# Minibinder variants against a methionine–tRNA ligase domain

The target was the tRNA-binding domain of methionine–tRNA ligase from Methanocorpusculum labreanum. Its binding site combined largely hydrophobic strand residues with loops rich in lysine.

Target sequence: DVAKLDLRVGRVVKAERVPKTTKLLRLQVDIGTEVRQIVSGIADVYTPEEMVDKKIIVVVNLKPAKFRGEESNGMLFAAGEEASLLVPLKDVPEGTKVH

Starting design, a helical minibinder of 90 residues: SKELEKEADKVLSDEFKAMFYAGKETMPPEEFEEMGSEFVRLGKLGFGSFKAAQRLLDEAEDDDEKYDEAVDAYMKAFMLKVQLILKAQQ

A model of the two together, with the target as the first chain:
Amino acid sequence: DVAKLDLRVGRVVKAERVPKTTKLLRLQVDIGTEVRQIVSGIADVYTPEEMVDKKIIVVVNLKPAKFRGEESNGMLFAAGEEASLLVPLKDVPEGTKVH
Amino acid sequence: SKELEKEADKVLSDEFKAMFYAGKETMPPEEFEEMGSEFVRLGKLGFGSFKAAQRLLDEAEDDDEKYDEAVDAYMKAFMLKVQLILKAQQ
């Protein structure tokens, strides 16, 4: 009964703070076939500036969600209470599937 | 632990309860105890399902502190689901 996740490498091409919250960033993420918006609660750990050009792991097959009126078409992966982002150790193209 | 299961039955519903018991069947005991405890904690806060978590986000739209709490709960529920799916691939 557990759904299969579609995990991809994505490259953050733009990042901004979401108004009316101190925790949310909205990210424009290139997943190889398109750029999509992802909203994530990592603003207290990461600045928009340090997110740009970062390659991250994202789930791309989730139903869209809204946070503070901003649509999110995926979620990024982070580990632990410190919200340490999961990133590819070796450089791979955006859109690369995670097995 | 039997006490954790009793709490889970009390506070979890829908997909969260299913994920809790799937974890019991598929995870090492130490990992299950951690995952299960997080599900129960979320359930005690009113986040006993993804539906409940979305409802609390909607209700907290005008309360920044409650909204941040609901976002945290939603993100933790998602990560617990990911943990379970990764373990099921073993």

All structures and binding changes here were computed by a model that assessed predicted interfaces; none was measured.

## 1. Y74R

Binder Tyr74, in helix 5, became arginine. The starting design could not be placed reliably on the target, so the tyrosine's contacts were unknown. Computed binding went down, and the edit was dropped. The variant's placement was also uncertain, leaving no contacts to explain the result.

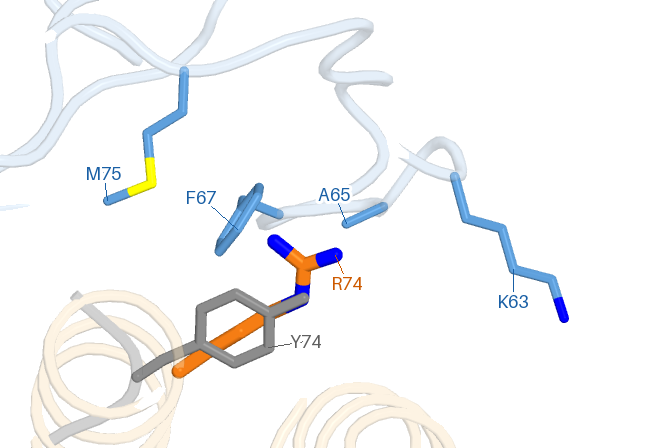
Y74R is shown with the old side chain in gray, the new one in orange, and target Lys63, Ala65, Phe67 and Met75 in blue. Only one of the repeated predictions is pictured each time, with dashes for its possible hydrogen bonds; the text goes by what most predictions agree on, which may be fewer bonds.

## 2. F78R

Arginine replaced binder Phe78, another helix 5 residue with no assignable contacts. Computed binding rose sharply, making this the best design so far. The complex now had a well-defined arrangement, with Arg78 against target Met75. Arginine may have suited this spot because its long stem can pack while its charged tip reaches water or backbone carbonyls.

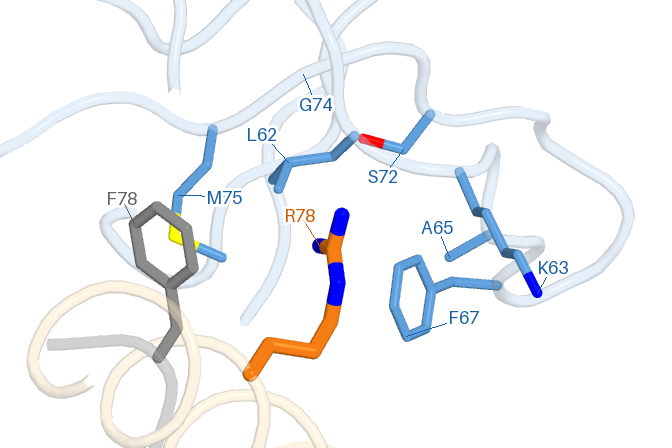
F78R is shown with target Lys63, Ala65, Phe67 and Met75.

## 3. D68M

Binder Asp68 in helix 5 became methionine. The aspartate had hydrogen-bonded to target Thr21 and Thr22, including the latter's backbone, and rested against Thr21 and Lys23. The edit was predicted to be deleterious and was not kept. Methionine touched target Thr21, Lys23 and Leu24 but made none of those hydrogen bonds, suggesting that this loop needed a polar partner more than hydrophobic cover.

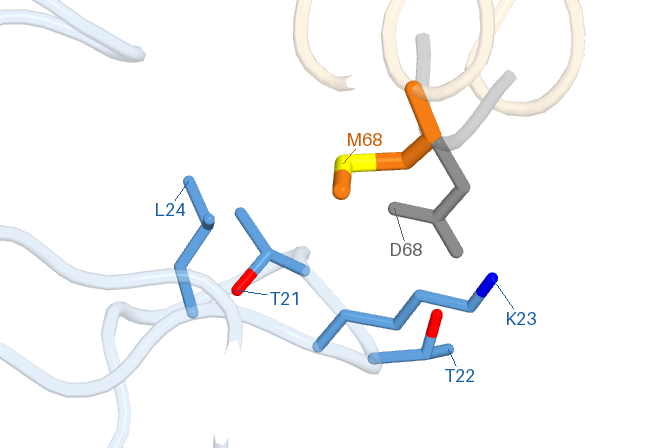
D68M appears beside target Thr21, Thr22, Lys23 and Leu24.

## 4. D72W+A88V

Two helix 5 residues changed: Asp72, which formed a salt bridge with target Lys23, and Ala88, which touched target Val2. By the model, the variant was less likely to bind, and it was set aside. Neither tryptophan nor valine held a lasting target contact, and binder Asp68 lost its hold on target Thr21. Either edit could have been responsible.

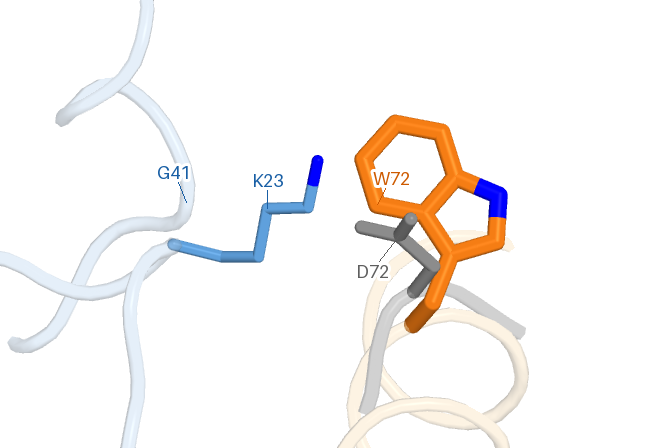
D72W is drawn with target Lys23 and Gly41.

## 5. I85Q

Glutamine replaced binder Ile85, which lay against target Val2 and Leu5 from late in helix 5. Computed binding was essentially unchanged, so isoleucine stayed. Gln85 kept only the Leu5 contact. Elsewhere, binder Asp64 gained a salt bridge to target Lys20 while binder Glu61 lost one to target Arg68, so gains and losses may have cancelled.

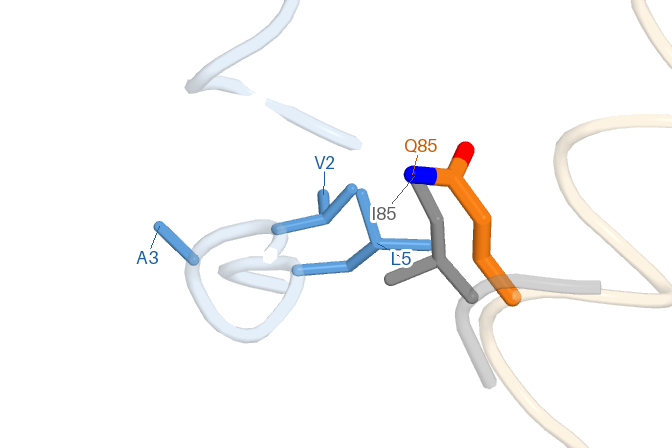
I85Q is shown near target Val2, Ala3 and Leu5.

## 6. V71A

Binder Val71 in helix 5, in contact with target Lys23, Leu24 and Phe67, was shortened to alanine. The edit was predicted to be neutral and was not adopted. Alanine reached only Phe67, but binder Tyr67 now met target Thr21 and Phe67, and binder Arg78 hydrogen-bonded to the target's Lys63 backbone. These additions plausibly offset the lost packing.

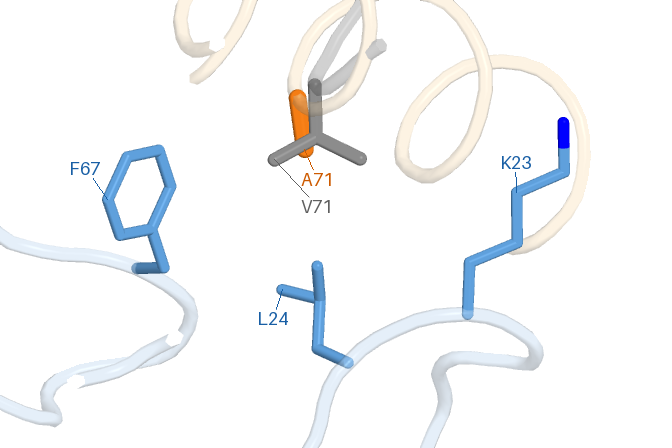
V71A appears with target Lys23, Leu24 and Phe67.

## 7. Q89F

Near the end of helix 5, binder Gln89 became phenylalanine. The glutamine had hydrogen-bonded to the backbone of target Ala3 and touched Lys4. Computed binding fell, and the edit was rejected. The ring contacted both residues but could not supply the hydrogen bond, a likely cost. Binder contacts with target Lys20 and Thr21 were also lost.

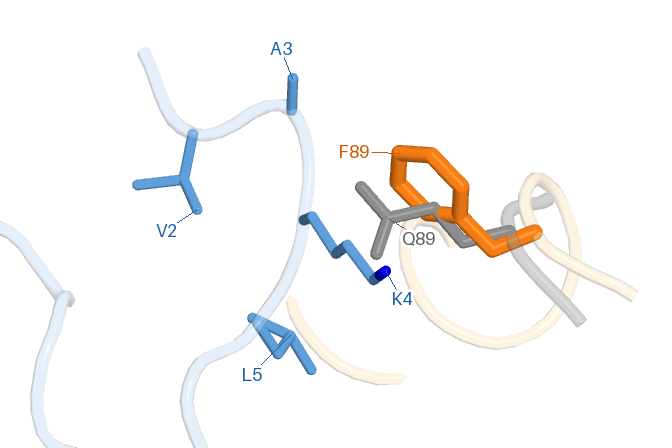
Q89F is drawn alongside target Val2, Ala3, Lys4 and Leu5.

## 8. D64G+Y74Q

In helix 5, binder Asp64 had touched target Lys20 and paired with Arg68, while binder Tyr74 had leaned on target Phe67. Replacing both was predicted to be strongly deleterious, and neither edit was kept. Gly64 made no stable contact, Gln74 still reached Phe67, and binder Glu61 also lost its Arg68 salt bridge. Lost charge pairing, a more flexible helix or the missing aromatic ring could each have contributed.

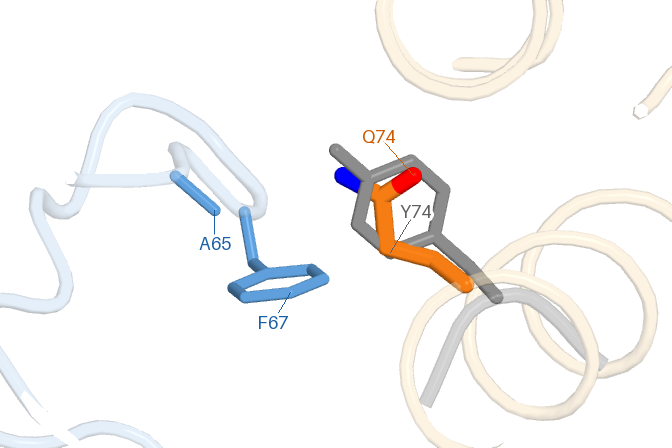
Y74Q is shown with target Ala65 and Phe67.

## 9. L57K

Lysine replaced binder Leu57, a helix 4 residue that sat against target Phe67. The model rated this variant less likely to bind, so leucine remained. Lysine hydrogen-bonded to the backbone of target Lys66 but left Phe67. An exposed hydrogen bond competes with water, and it was probably a poor exchange for covering an aromatic ring.

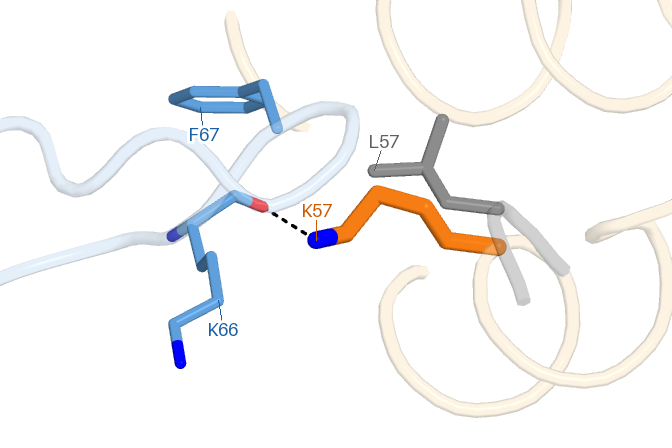
L57K appears next to target Lys66 and Phe67.

## 10. I85E+A88L

Both edits lay in helix 5, where binder Ile85 touched target Val2 and Leu5, and binder Ala88 touched Val2. Together they left computed binding about level and were not carried forward. Glu85 retained the Leu5 contact, while Leu88 found no consistent partner. This edge of the interface appeared to tolerate a polar side chain whose stem could still pack.

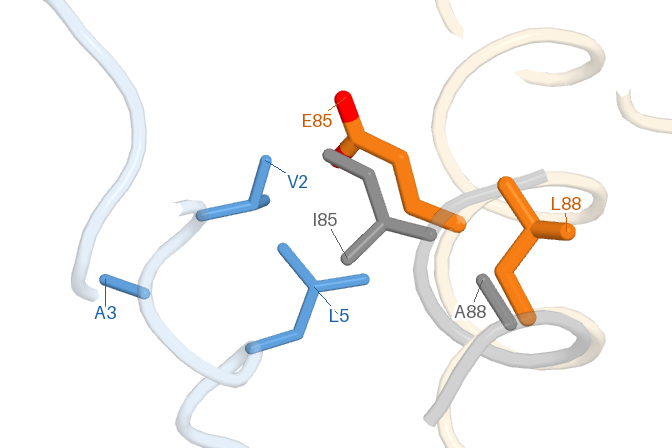
I85E+A88L is shown with target Val2, Ala3 and Leu5.

## 11. E61Y

Binder Glu61 in helix 4 became tyrosine. It had engaged target Arg68 through both a salt bridge and a hydrogen bond from its own backbone. Computed binding declined, and the edit was discarded. The backbone bond survived, but the salt bridge went, along with packing elsewhere on target Lys20, Met75 and Phe77. Trial 5 had lost the same bridge without a net penalty, so disturbance by the bulky ring seemed the likelier cause.

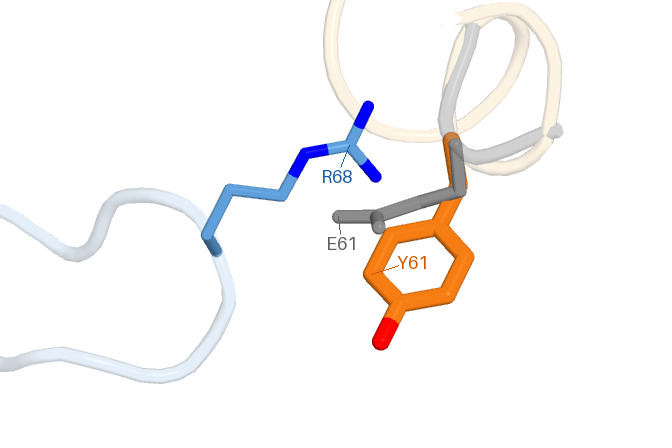
E61Y is drawn with target Arg68.

## 12. F50D+V71A

Binder Phe50 in helix 4, which had no persistent target contact, became aspartate. Binder Val71, against target Lys23, Leu24 and Phe67, again became alanine. The pair was predicted to be beneficial and became the best design so far.

Asp50 only grazed target Lys63, and Ala71 kept the Phe67 contact. Elsewhere, binder Glu15 formed a salt bridge with Lys63, binder Arg78 bonded to that lysine's backbone, and binder Met19 reached target Val2. Since V71A alone had been neutral, the gain pointed to F50D, by itself or together with the alanine. Its effect may have been indirect, letting the binder settle differently around Lys63.

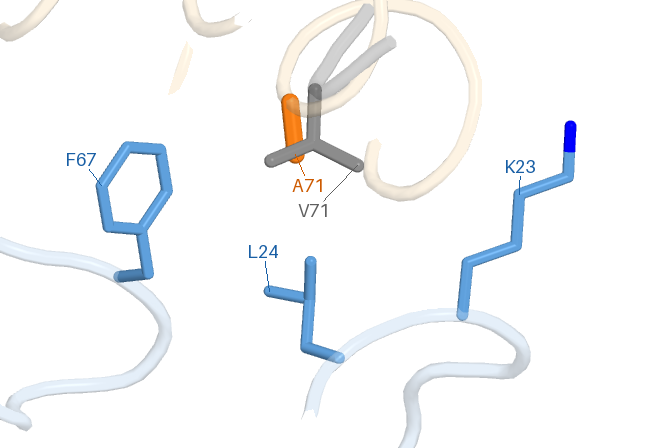
V71A is shown among target Lys23, Leu24 and Phe67.

## 13. M79A

Binder Met79 in helix 5, which now rested on target Met75, was trimmed to alanine. The variant was about as likely to bind, by the model, and methionine was retained. Alanine scarcely reached target Met75, suggesting that close packing from this position added little.

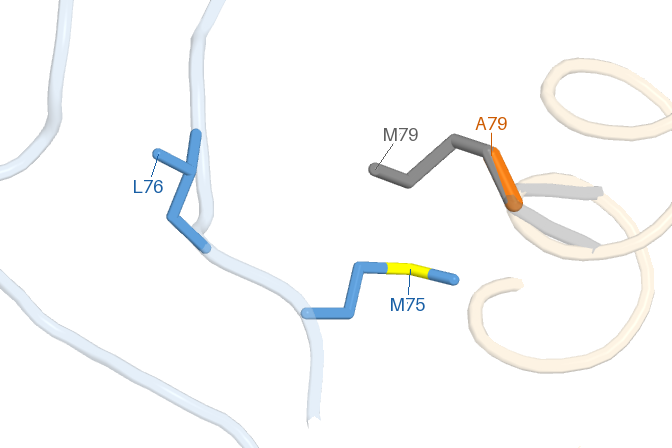
M79A appears with target Met75 and Leu76.

## 14. E61G

Glycine replaced binder Glu61, which in the best design so far held target Arg68 only through a backbone hydrogen bond. The predicted effect was neutral, and glutamate stayed. Glycine made the same bond, which requires no side chain. This fitted the inference that tyrosine's bulk had been the earlier problem.

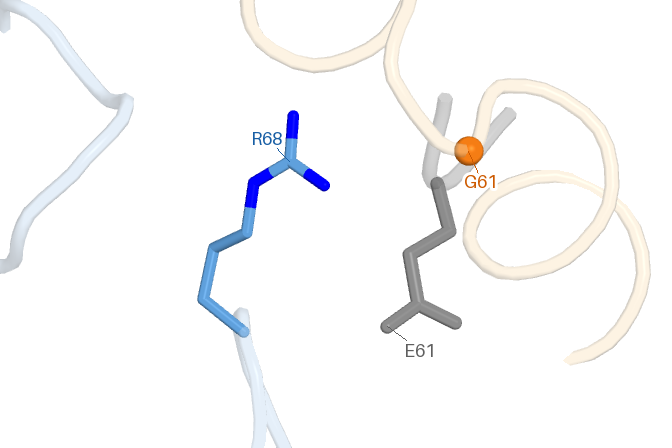
E61G is shown beside target Arg68.

## 15. A71E

Binder Ala71, touching target Phe67 from helix 5, became glutamate. Computed binding dropped steeply, and alanine was kept. Glu71 lay against target Leu24 and Phe67, while hydrogen bonds from binder Glu61 to target Arg68 and from binder Asp68 to the target's Thr22 backbone disappeared. Burying a charge between hydrophobic residues was probably costly in a space that had accepted both valine and alanine.

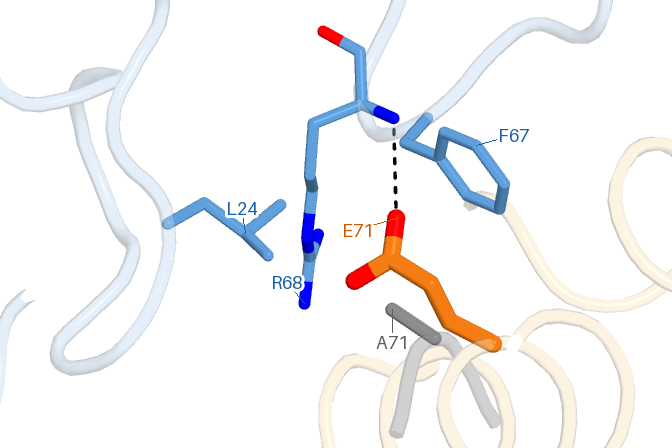
A71E is drawn with target Leu24, Phe67 and Arg68.

## 16. R78Q

Glutamine replaced binder Arg78 in helix 5, which hydrogen-bonded to the backbone of target Lys63 and contacted Ala65. By the model, the variant was far less likely to bind, so arginine remained. Glutamine touched target Met75 but made neither of those interactions. With phenylalanine also much poorer here, the position seemed to need arginine's combination of reach, charge and hydrogen-bond donors.

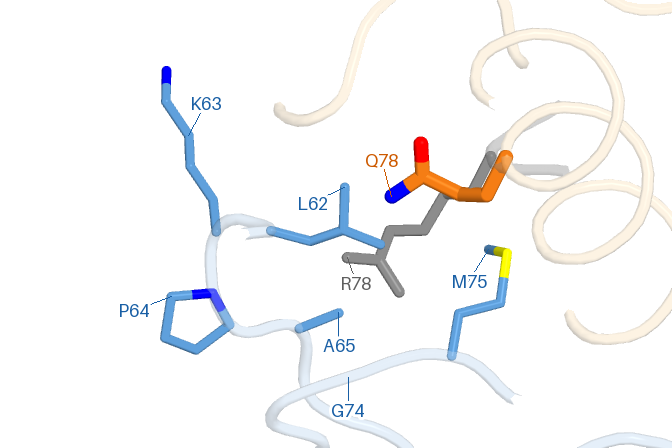
R78Q appears with target Leu62, Lys63, Ala65 and Met75.

## 17. I85Q

Binder Ile85, still against target Val2 and Leu5, again became glutamine, this time with F50D+V71A present. Computed binding went up, and the edit was kept. Gln85 preserved both contacts and added a hydrogen bond to the backbone of target Ala3. In trial 5 it had reached only Leu5, so the intervening edits may have positioned helix 5 to use both its stem and its amide.

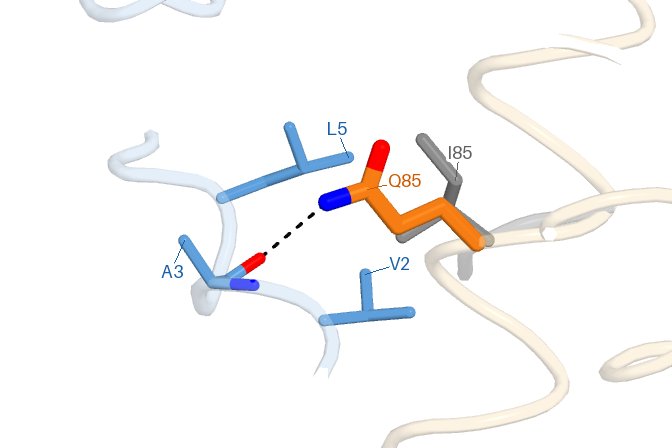
I85Q is drawn with target Val2, Ala3 and Leu5.

## The final design

The best design overall carried F50D+V71A+F78R+I85Q. Its computed binding was far above that of the start, and its interface was predicted with confidence.

Final sequence: SKELEKEADKVLSDEFKAMFYAGKETMPPEEFEEMGSEFVRLGKLGFGSDKAAQRLLDEAEDDDEKYDEAADAYMKARMLKVQLQLKAQQ

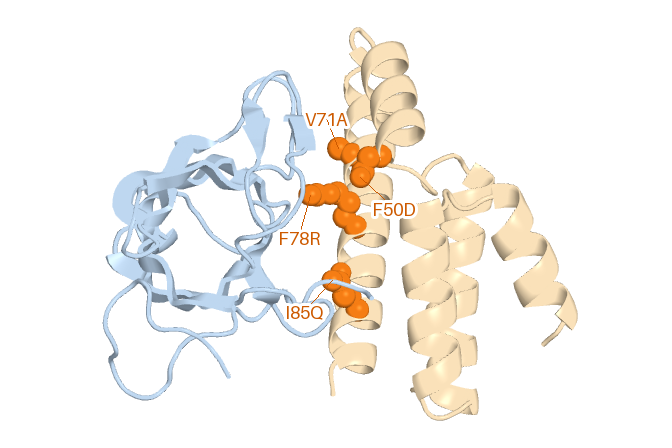
The whole final complex is shown with the target in pale blue, the binder in pale orange and the side chains changed by F50D+V71A+F78R+I85Q as orange spheres.

## What this target wants from a binder

The predictions favored an interface carried mainly by binder helix 5. The strongest preferences were for arginine at position 78, reaching the target's Lys63 backbone, and a small nonpolar residue at position 71, facing target Phe67. Binder Leu57 and Tyr74 also covered that ring, and every variant replacing either fared worse, although the tyrosine's own role remained unclear. Binder Met75, Val82 and Leu86 made further hydrophobic contacts, the last two with target Leu5 and Phe77, but were never varied.

Around this center, the model favored polar partners for the target's loops. Binder Asp68 hydrogen-bonded to target Thr22, and binder Gln85 and Gln89 engaged the target's N-terminal backbone, with Gln85 helping only once F50D+V71A was present. Binder acids complemented the basic rim, with Glu15 and, marginally, Asp50 at target Lys63, and Asp64 at target Lys20 and Arg68. None of these three acids was tested by a single edit.

The predictions argued against glutamate at binder position 71, lysine at 57, a bulky ring at 61, and hydrophobic replacements for the hydrogen-bonding residues at 68 and 89. Side chains at 61 and 79 could be shortened with little computed effect. Overall, the model favored nonpolar cover for target Phe67 and hydrogen bonds to the surrounding loops over added hydrophobic bulk at the rim.